# Antibody substitutions against a long-chain-fatty-acid–CoA ligase

The target was long-chain-fatty-acid–CoA ligase from *Cupriavidus basilensis*.

Target sequence: MDARGFVRILDRKKDMVLVSGFNVYPNEIEEVIARLAGVGECAVVGIADARSGEVVKAFIVRTPGGELTEEMVLLHCRESLAAYKVPKAIEFIAELPKSTVGKILRRHLHETQDQ

Starting antibody Fv, numbered sequentially along each chain: VH: QVQLQQSGAELMKPGASVKISCKATGYTFTNHSIEWVKQRPGHGLEWIGEIRALNGNTHYNEKFKGKATFTADKSSNTAYMQLSSLTSEDSAVYYCARLSIRGGVYRFYWGQGTSVTVSS VL: DIKMTQSPSSMYASLGERVTITCKASQDINNYLNWFQQKPGKSPKTLIYRATNLLDGVPSRFSGSGSGQDYSLTISSLEYEDMGIYYCLQTNSLTMTFGSGTKLEIK

This is the structural model for those sequences.
Amino acid sequence: MDARGFVRILDRKKDMVLVSGFNVYPNEIEEVIARLAGVGECAVVGIADARSGEVVKAFIVRTPGGELTEEMVLLHCRESLAAYKVPKAIEFIAELPKSTVGKILRRHLHETQDQ
Amino acid sequence: QVQLQQSGAELMKPGASVKISCKATGYTFTNHSIEWVKQRPGHGLEWIGEIRALNGNTHYNEKFKGKATFTADKSSNTAYMQLSSLTSEDSAVYYCARLSIRGGVYRFYWGQGTSVTVSS
Amino acid sequence: DIKMTQSPSSMYASLGERVTITCKASQDINNYLNWFQQKPGKSPKTLIYRATNLLDGVPSRFSGSGSGQDYSLTISSLEYEDMGIYYCLQTNSLTMTFGSGTKLEIK
């Protein structure tokens, strides 16, 4: 019944983010963000952080004509997630990089970071 | 500017191990993975695998599992590849490279290559 | 793994000639295809990304085309500086794979 749980198990180790010693799984964060009105698609990765080791970054594709803001996403996340799971960075993008079977290419997302 | 500076050429005996370094400058080392590529004369380029400098996570081409081992040292901004149990088939030029996807533009930055020669 | 079949393996062409090099992927790679040029004694350098996009600083005589499984690199009018080995690379999968290369020489 819970296909999300099955998918999470298959990909969990490779995608896990370690925030201040706590395991954070991108699928959990993605599911919370995806419920917010104005979110078309999203993907979550880890990025370097001097204090926490890693922190969560979310890439969001808005629904067409939407005016979703970073503040709206953060408020939504704070209501639904423990503080260490809330994204520290949000980037709005036109489309997610995906394989031909619809799998998000997370390598391509983390390689978009600035120098 | 982005630079990947590799260690110098190695002349090795069969059965030995060698460790190649790739020092990164001009960008934030932990933001990107380091790719490793093999080039034998007449065999073209082969992707060996990658290491994510942030957390040390690796992905190896199945062909090179057991042959190549990646590490990264965040304090020195240096990635390493160790090749074990060397044979003449390991004689090649080895490159490190970094993928950048800035503004939707894909660009690979390449090290200068490290020649490994395994005497038969 | 996605196999990349590149052809021809080598070729001779005359100055000013139109040259076409092909790569066929064993499955759809959704335009995650790069073209590289490698001159003797040098590291590879990116020419084309996402199948069709010319990197800044690459001469406009280079172009990329194709989709799905079938991709081509074209040099509209060959120049001496274009001699070298050309490779495609797919990045659609976690295991990236190169084509076998095309050595281009001037008659």
């Amino acid at each position: 019944m819970d296909a999300r749980g099955f998918v999470r198990i298959l990909d969990r180790k490779k995608d896990m983010v370690l925030v201040s010693g706590f395991n954070v799984y991108p699928n959990e964060i993605e599911e919370v963000i995806a419920r917010l009105a104005g979110v078309g698609e999203c993907a979550v990765v880890g990025i370097a952080d001097a204090r926490s080791g890693e922190v969560v970054k979310a890439f969001i594709v808005r629904t067409p004509g939407g005016e979703l803001t970073e503040e709206m996403v953060l408020l939504h996340c704070r209501e639904s997630l423990a503080a260490y799971k809330v994204p520290k960075a949000i980037e709005f993008i036109a489309e997610l990089p995906k394989s031909t079977v619809g799998k998000i290419l997370r390598r391509h997302l983390h390689e978009t970071q600035d120098q | 500017q982005v630079q990947l500076q590799q260690s110098g050429a190695e002349l090795m005996k069969p059965g030995a191990s060698v460790k190649i370094s790739c020092k990164a400058t001009g960008y934030t080392f932990t933001n990107h993975s380091i790719e490793w590529v093999k080039q034998r004369p007449g065999h073209g380029l082969e992707w060996i695998g990658e290491i994510r400098a942030l957390n040390g996570n690796t992905h190896y081409n199945e062909k090179f599992k057991g042959k190549a081992t990646f590490t990264a040292d965040k304090s020195s901004n240096t990635a390493y590849m160790q090749l074990s149990s060397l044979t003449s088939e390991d004689s090649a030029v080895y490159y490190c490279a970094r993928l950048s996807i800035r503004g939707g533009v894909y660009r690979f930055y390449w090290g200068q290559g490290t020649s490994v020669t395994v005497s038969s | 793994d996605i196999k990349m079949t590149q052809s021809p393996s080598s070729m001779y062409a005359s100055l000013g000639e139109r040259v076409t090099i092909t790569c066929k992927a064993s499955q759809d790679i959704n335009n995650y295809l790069n073209w590289f040029q490698q001159k003797p004694g040098k590291s590879p350098k990116t020419l084309i990304y996402r199948a069709t996009n010319l990197l800044d600083g690459v001469p406009s005589r280079f172009s990329g085309s194709g989709s799905g499984q079938d991709y081509s690199l074209t040099i509209s009018s060959l120049e001496y500086e274009d001699m070298g080995i050309y490779y495609c690379l797919q990045t659609n999968s976690l295991t990236m794979t190169f084509g076998s290369g095309t050595k281009l020489e001037i008659k």

All structures and effects on binding were predicted by computer, not measured.

## 1. Light N92L

Light N92, in CDR-L3, rested against target S99. The mutant was predicted to bind better and became the best design so far. Leucine kept that contact and also reached target L105, probably profiting from a hydrophobic partner, although light D28 lost a backbone hydrogen bond to target T100.

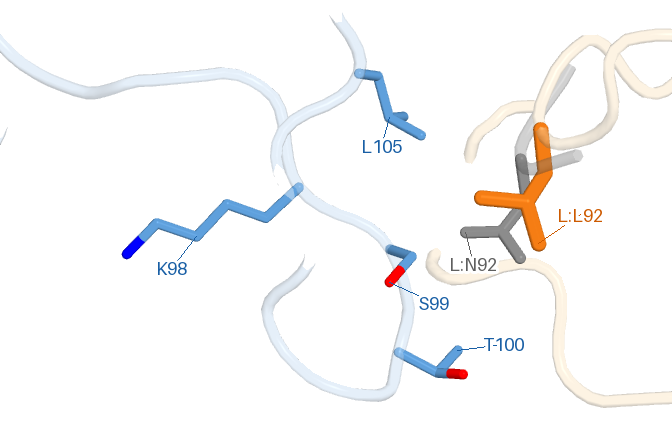
Light N92L beside target S99 and L105, with the old side chain gray, the new one orange and target residues blue. Here and below, any dashes link polar atoms that lie close in one sampled model; the text counts only contacts that most of the models share.

## 2. Light Y32W + light S93Q

Light Y32, in CDR-L1, hydrogen-bonded to the target K98 backbone and lay against target L105 and H108. The backbone of light S93, in CDR-L3, bonded to target R107. The pair ranked far lower and was dropped. No reliable complex emerged. Tryptophan may have been too bulky, but the glutamine could also have been responsible.

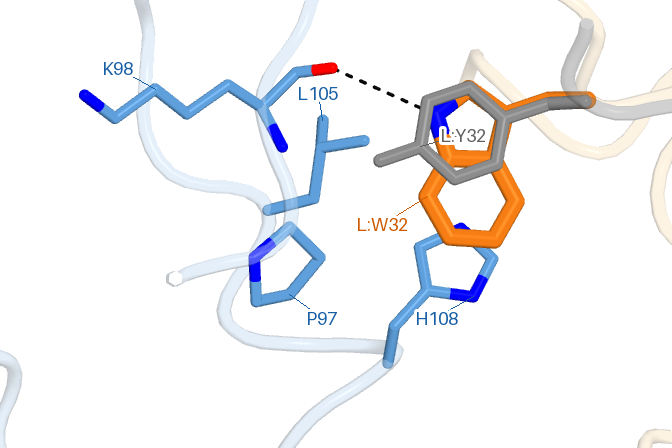
Light Y32W with target K98, L105 and H108.

## 3. Heavy G26R + heavy R52F

Heavy G26, in CDR-H1, grazed target Q115. Heavy R52, in CDR-H2, hydrogen-bonded to the target G46 backbone and to target H110, against which it also packed. This mutant was predicted to bind far worse and was discarded. Its placement on the target was uncertain, so contacts could not show whether one substitution or the combination caused the loss.

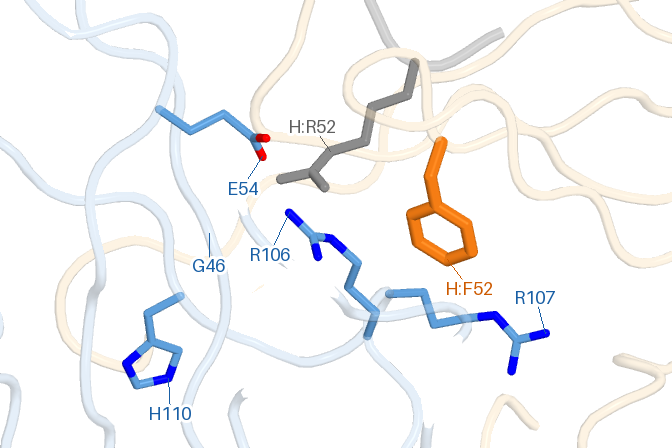
Heavy R52F with target G46, R107 and H110.

## 4. Heavy R52L + light N30D

Heavy R52 still held target G46 and H110, while light N30, in CDR-L1, bonded to the target K98 backbone. Together the substitutions were predicted to be very harmful, and neither was kept. There was no dependable pose to inspect. Neither new side chain can donate a hydrogen bond, which may have mattered, but their effects could not be separated.

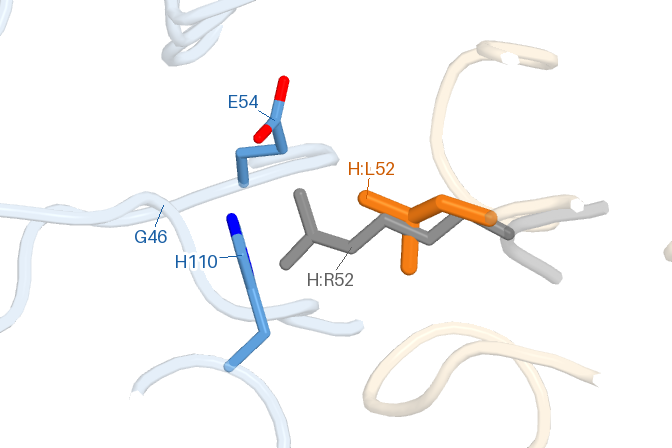
Heavy R52L with target G46, E54 and H110.

## 5. Heavy S33Y + light T91H

Heavy S33, in CDR-H1, hydrogen-bonded to target E111 through both backbone and side chain. The backbone of light T91, in CDR-L3, bonded to target R107 and H108. The mutant ranked higher and was carried forward.

Tyrosine preserved the backbone bond to target E111 and lay against target R107, while histidine added a side-chain bond to target H108. Nearby, heavy N31 shifted onto target I47 and A48. Aromatic rings pair well with arginine, but either substitution could have supplied the gain.

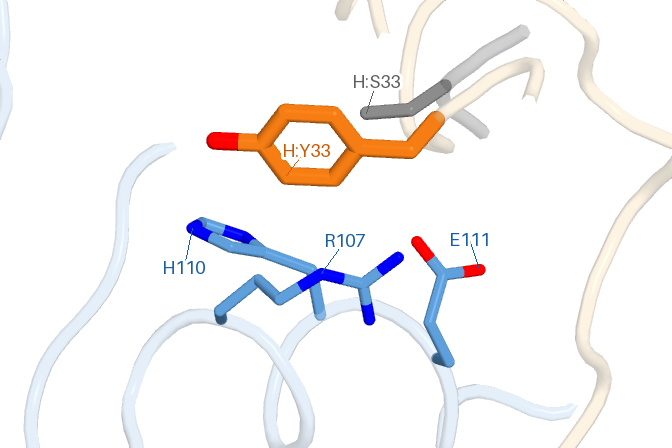
Heavy S33Y with target R107, H110 and E111.

## 6. Light Y32R

Light Y32 touched target K98, L105 and H108 and bonded to the K98 backbone. Arginine was predicted to diminish binding, so tyrosine stayed. The new side chain formed a salt bridge with target E95 but gave up the ring's contacts, and light N30 lost its bond to target K98. The charge pair apparently could not replace a well-seated ring.

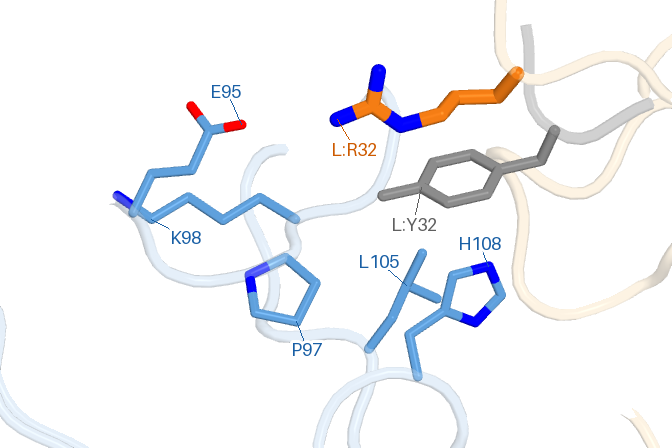
Light Y32R with target E95, K98, L105 and H108.

## 7. Heavy Y33R + heavy L54F

Heavy Y33 contacted target R107 and E111, and heavy L54, in CDR-H2, nestled against target I47, A48 and E54. The mutant ranked far below the best design so far and was set aside.

Arginine gained a salt bridge to target E111 but sat close to the positive target R107, which lost its bridge to heavy E35. Phenylalanine touched target G53 in place of I47. Charge repulsion, altered packing or both may explain the drop.

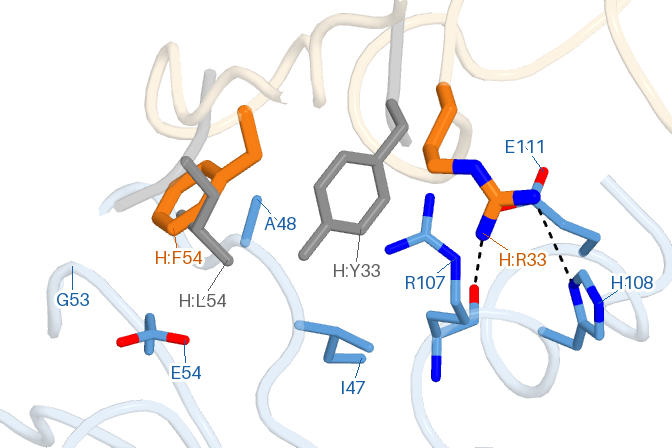
Heavy Y33R + heavy L54F with target I47, A48, E54, R107 and E111.

## 8. Light Q27R + light Y32G

Light Q27, in CDR-L1, had no lasting contact, whereas light Y32 covered target K98, L105 and H108. The pair was predicted to bind worse and was not retained. Arginine only brushed target T100, and glycine made no consistent contact. Removing the ring was the likelier cause, in line with mutant 6.

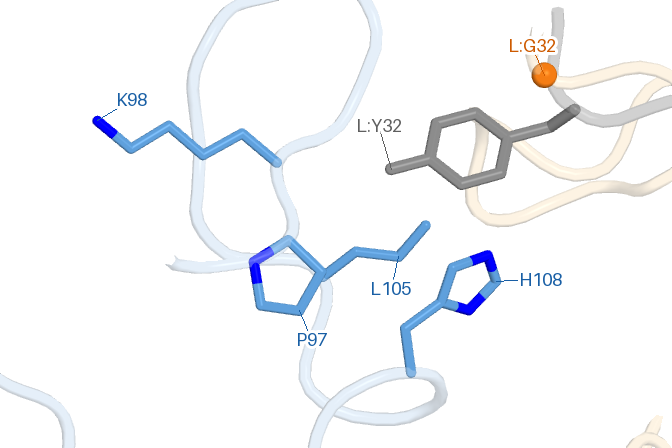
Light Y32G with target K98, L105 and H108.

## 9. Light L92N

Light L92 sat against target S99 and L105. Restoring the original asparagine was predicted to be harmful, so leucine remained. Asparagine hydrogen-bonded to the target T100 backbone but no longer reached L105. As in mutant 1, hydrophobic packing seemed to be worth more here than a polar side chain.

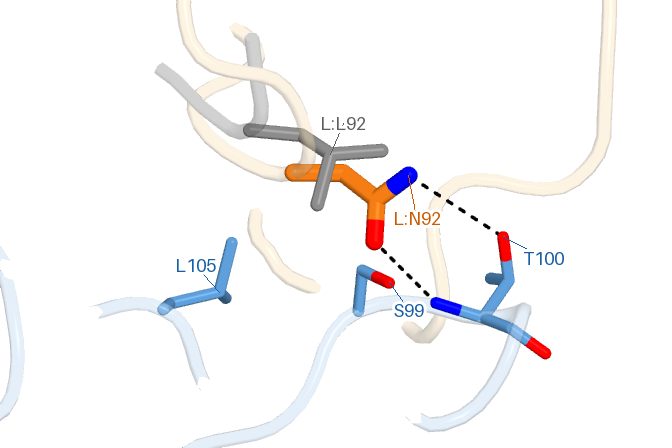
Light L92N with target S99, T100 and L105.

## 10. Heavy Y33E + light N30Y

Heavy Y33 leaned on target R107 and bonded through its backbone to target E111. Light N30 contacted target K98 and T100. These substitutions were predicted to diminish binding greatly and were rejected. The antibody could not be placed with confidence. Glutamate might have repelled target E111, or the new tyrosine might have crowded the target loop.

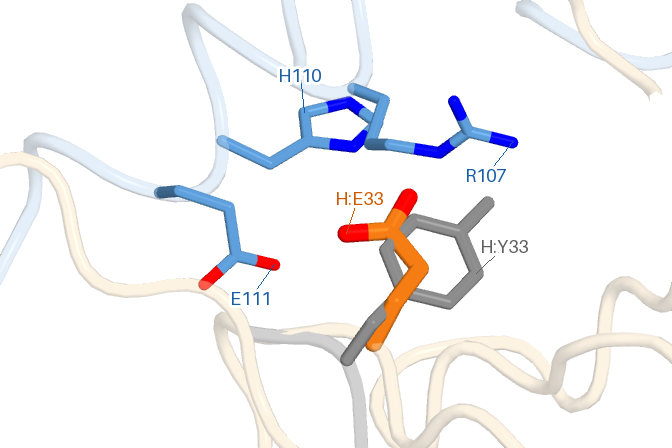
Heavy Y33E with target R107, H110 and E111.

## 11. Heavy T30A + heavy E50D

Heavy T30, in CDR-H1, made only glancing contact with target A48, and heavy E50, in CDR-H2, formed a salt bridge with target R107. The pair was predicted to boost binding and joined the best design so far. Both new residues kept the old contacts, leaving the gain unexplained. The shorter acid may simply have fitted better beside target R107.

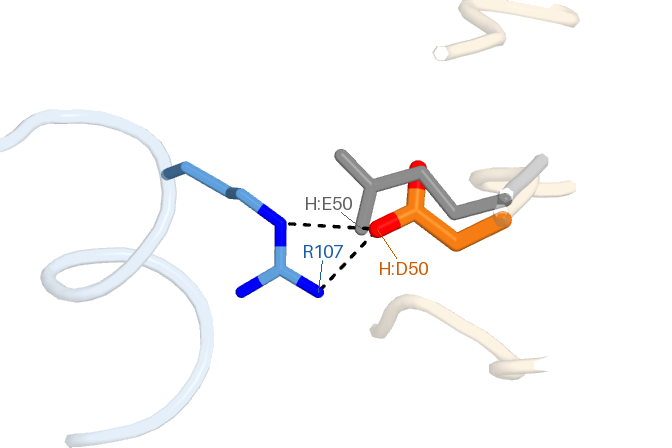
Heavy E50D with target R107.

## 12. Heavy N31G

Heavy N31, in CDR-H1, rested on target I47 and hydrogen-bonded to the target A48 backbone. The glycine mutant ranked lower and was dropped. Glycine merely skimmed target H110 and Q113, while heavy H32 let go of target Q115 and heavy R102 lost its bridge to target D114. Asparagine probably both gripped the target and steadied neighboring contacts.

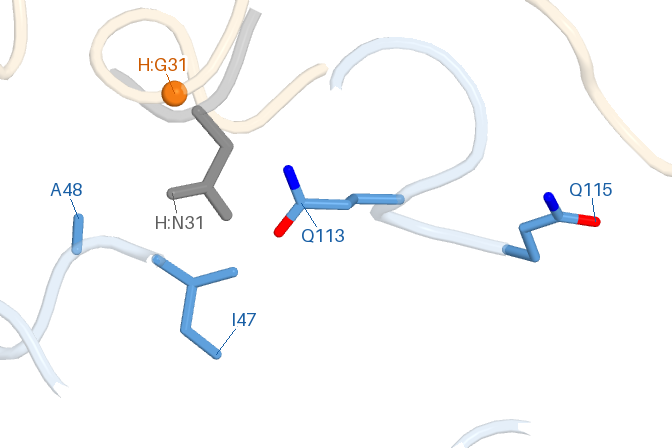
Heavy N31G with target I47, A48, Q113 and Q115.

## 13. Heavy N31D + heavy D50E

Heavy N31 held target I47 and A48, and heavy D50 paired with target R107. The mutant was predicted to bind worse, and both substitutions were discarded. Those contacts all survived, so they offered no clear explanation. The result fitted a preference for aspartate at heavy 50, but the added charge at heavy 31 could also have been costly.

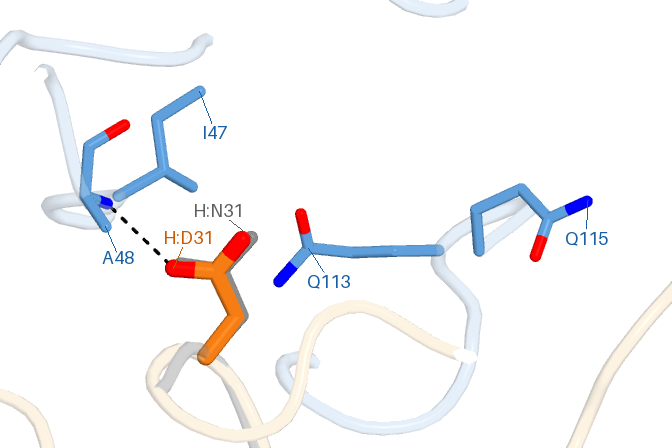
Heavy N31D with target I47, A48, Q113 and Q115.

## 14. Heavy R102H + light Y32Q

Heavy R102, in CDR-H3, formed a salt bridge with target D114, and light Y32 lay across target K98, L105 and H108. This combination ranked far lower and was abandoned. Modelling gave no trustworthy arrangement. Replacing arginine with a mostly neutral histidine while removing the tyrosine ring plausibly loosened separate parts of the interface at once.

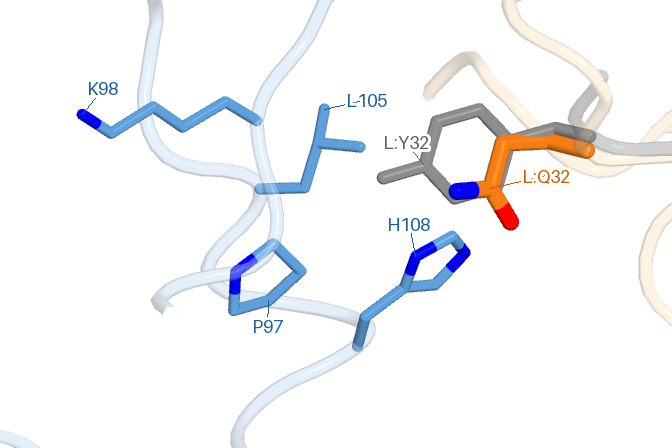
Light Y32Q with target K98, L105 and H108.

## 15. Heavy R52F + light A51G

Heavy R52 bonded to target G46 and H110, while light A51, in CDR-L2, had no persistent target contact. The pair was predicted to be helpful and was kept.

Phenylalanine lost the hydrogen bonds but still packed against target H110, perhaps favorably as one ring on another. Glycine remained out of steady contact, though an indirect effect was possible. Heavy R52F had also appeared in mutant 3, so that poor result probably reflected heavy G26R or the earlier background.

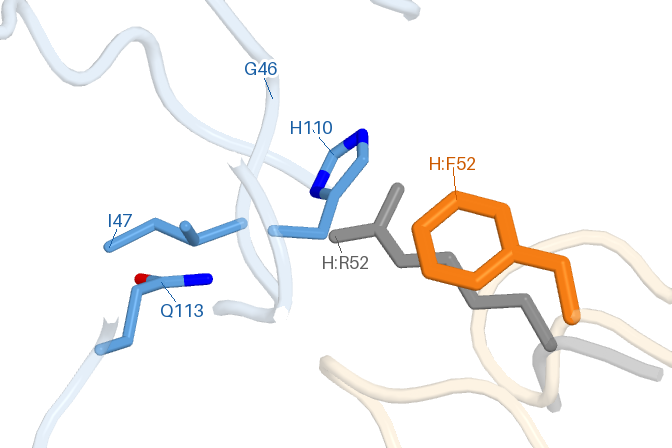
Heavy R52F with target G46, I47 and H110.

## What this target wants from a binder

Mutant 15 was the best overall and ranked far above the start, with a confidently predicted interface. It carried heavy T30A + S33Y + E50D + R52F and light A51G + T91H + N92L.

Final sequence: VH: QVQLQQSGAELMKPGASVKISCKATGYTFANHYIEWVKQRPGHGLEWIGDIFALNGNTHYNEKFKGKATFTADKSSNTAYMQLSSLTSEDSAVYYCARLSIRGGVYRFYWGQGTSVTVSS VL: DIKMTQSPSSMYASLGERVTITCKASQDINNYLNWFQQKPGKSPKTLIYRGTNLLDGVPSRFSGSGSGQDYSLTISSLEYEDMGIYYCLQHLSLTMTFGSGTKLEIK

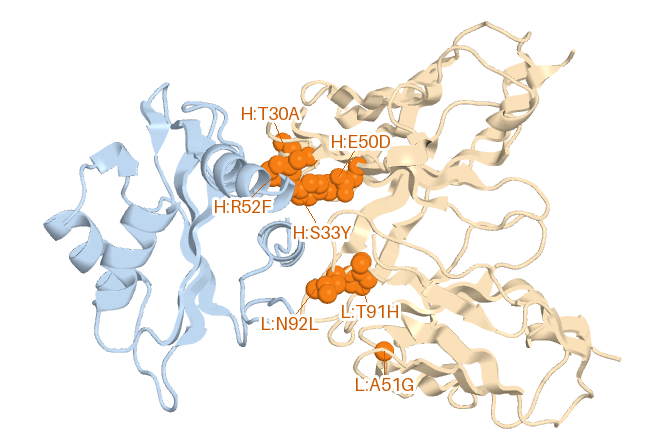
The final complex, with the target pale blue, the binder pale orange and side chains that differ from the start as orange spheres.

Single substitutions gave the clearest lessons. The predictions favored tyrosine at light 32 against target K98, L105 and H108, hydrophobic leucine at light 92 against target L105, and asparagine over glycine at heavy 31 beside target I47 and A48.

Paired substitutions supported, less directly, an aromatic heavy Y33 and a short, acidic heavy D50 around target R107, a hydrogen-bonding light H91 at target H108, and an aromatic heavy F52 on target H110. The final model also retained aliphatic packing from heavy L54 and I101, and salt bridges from heavy E35, R98 and R102 to target R107, E111 and D114, respectively. None of these retained residues was tested alone.

The predictions argued against replacing light Y32, returning light 92 to asparagine or removing the side chain at heavy 31. More tentatively, they disfavored either charge at heavy 33, which sat near both the positive R107 and the negative E111 of the target.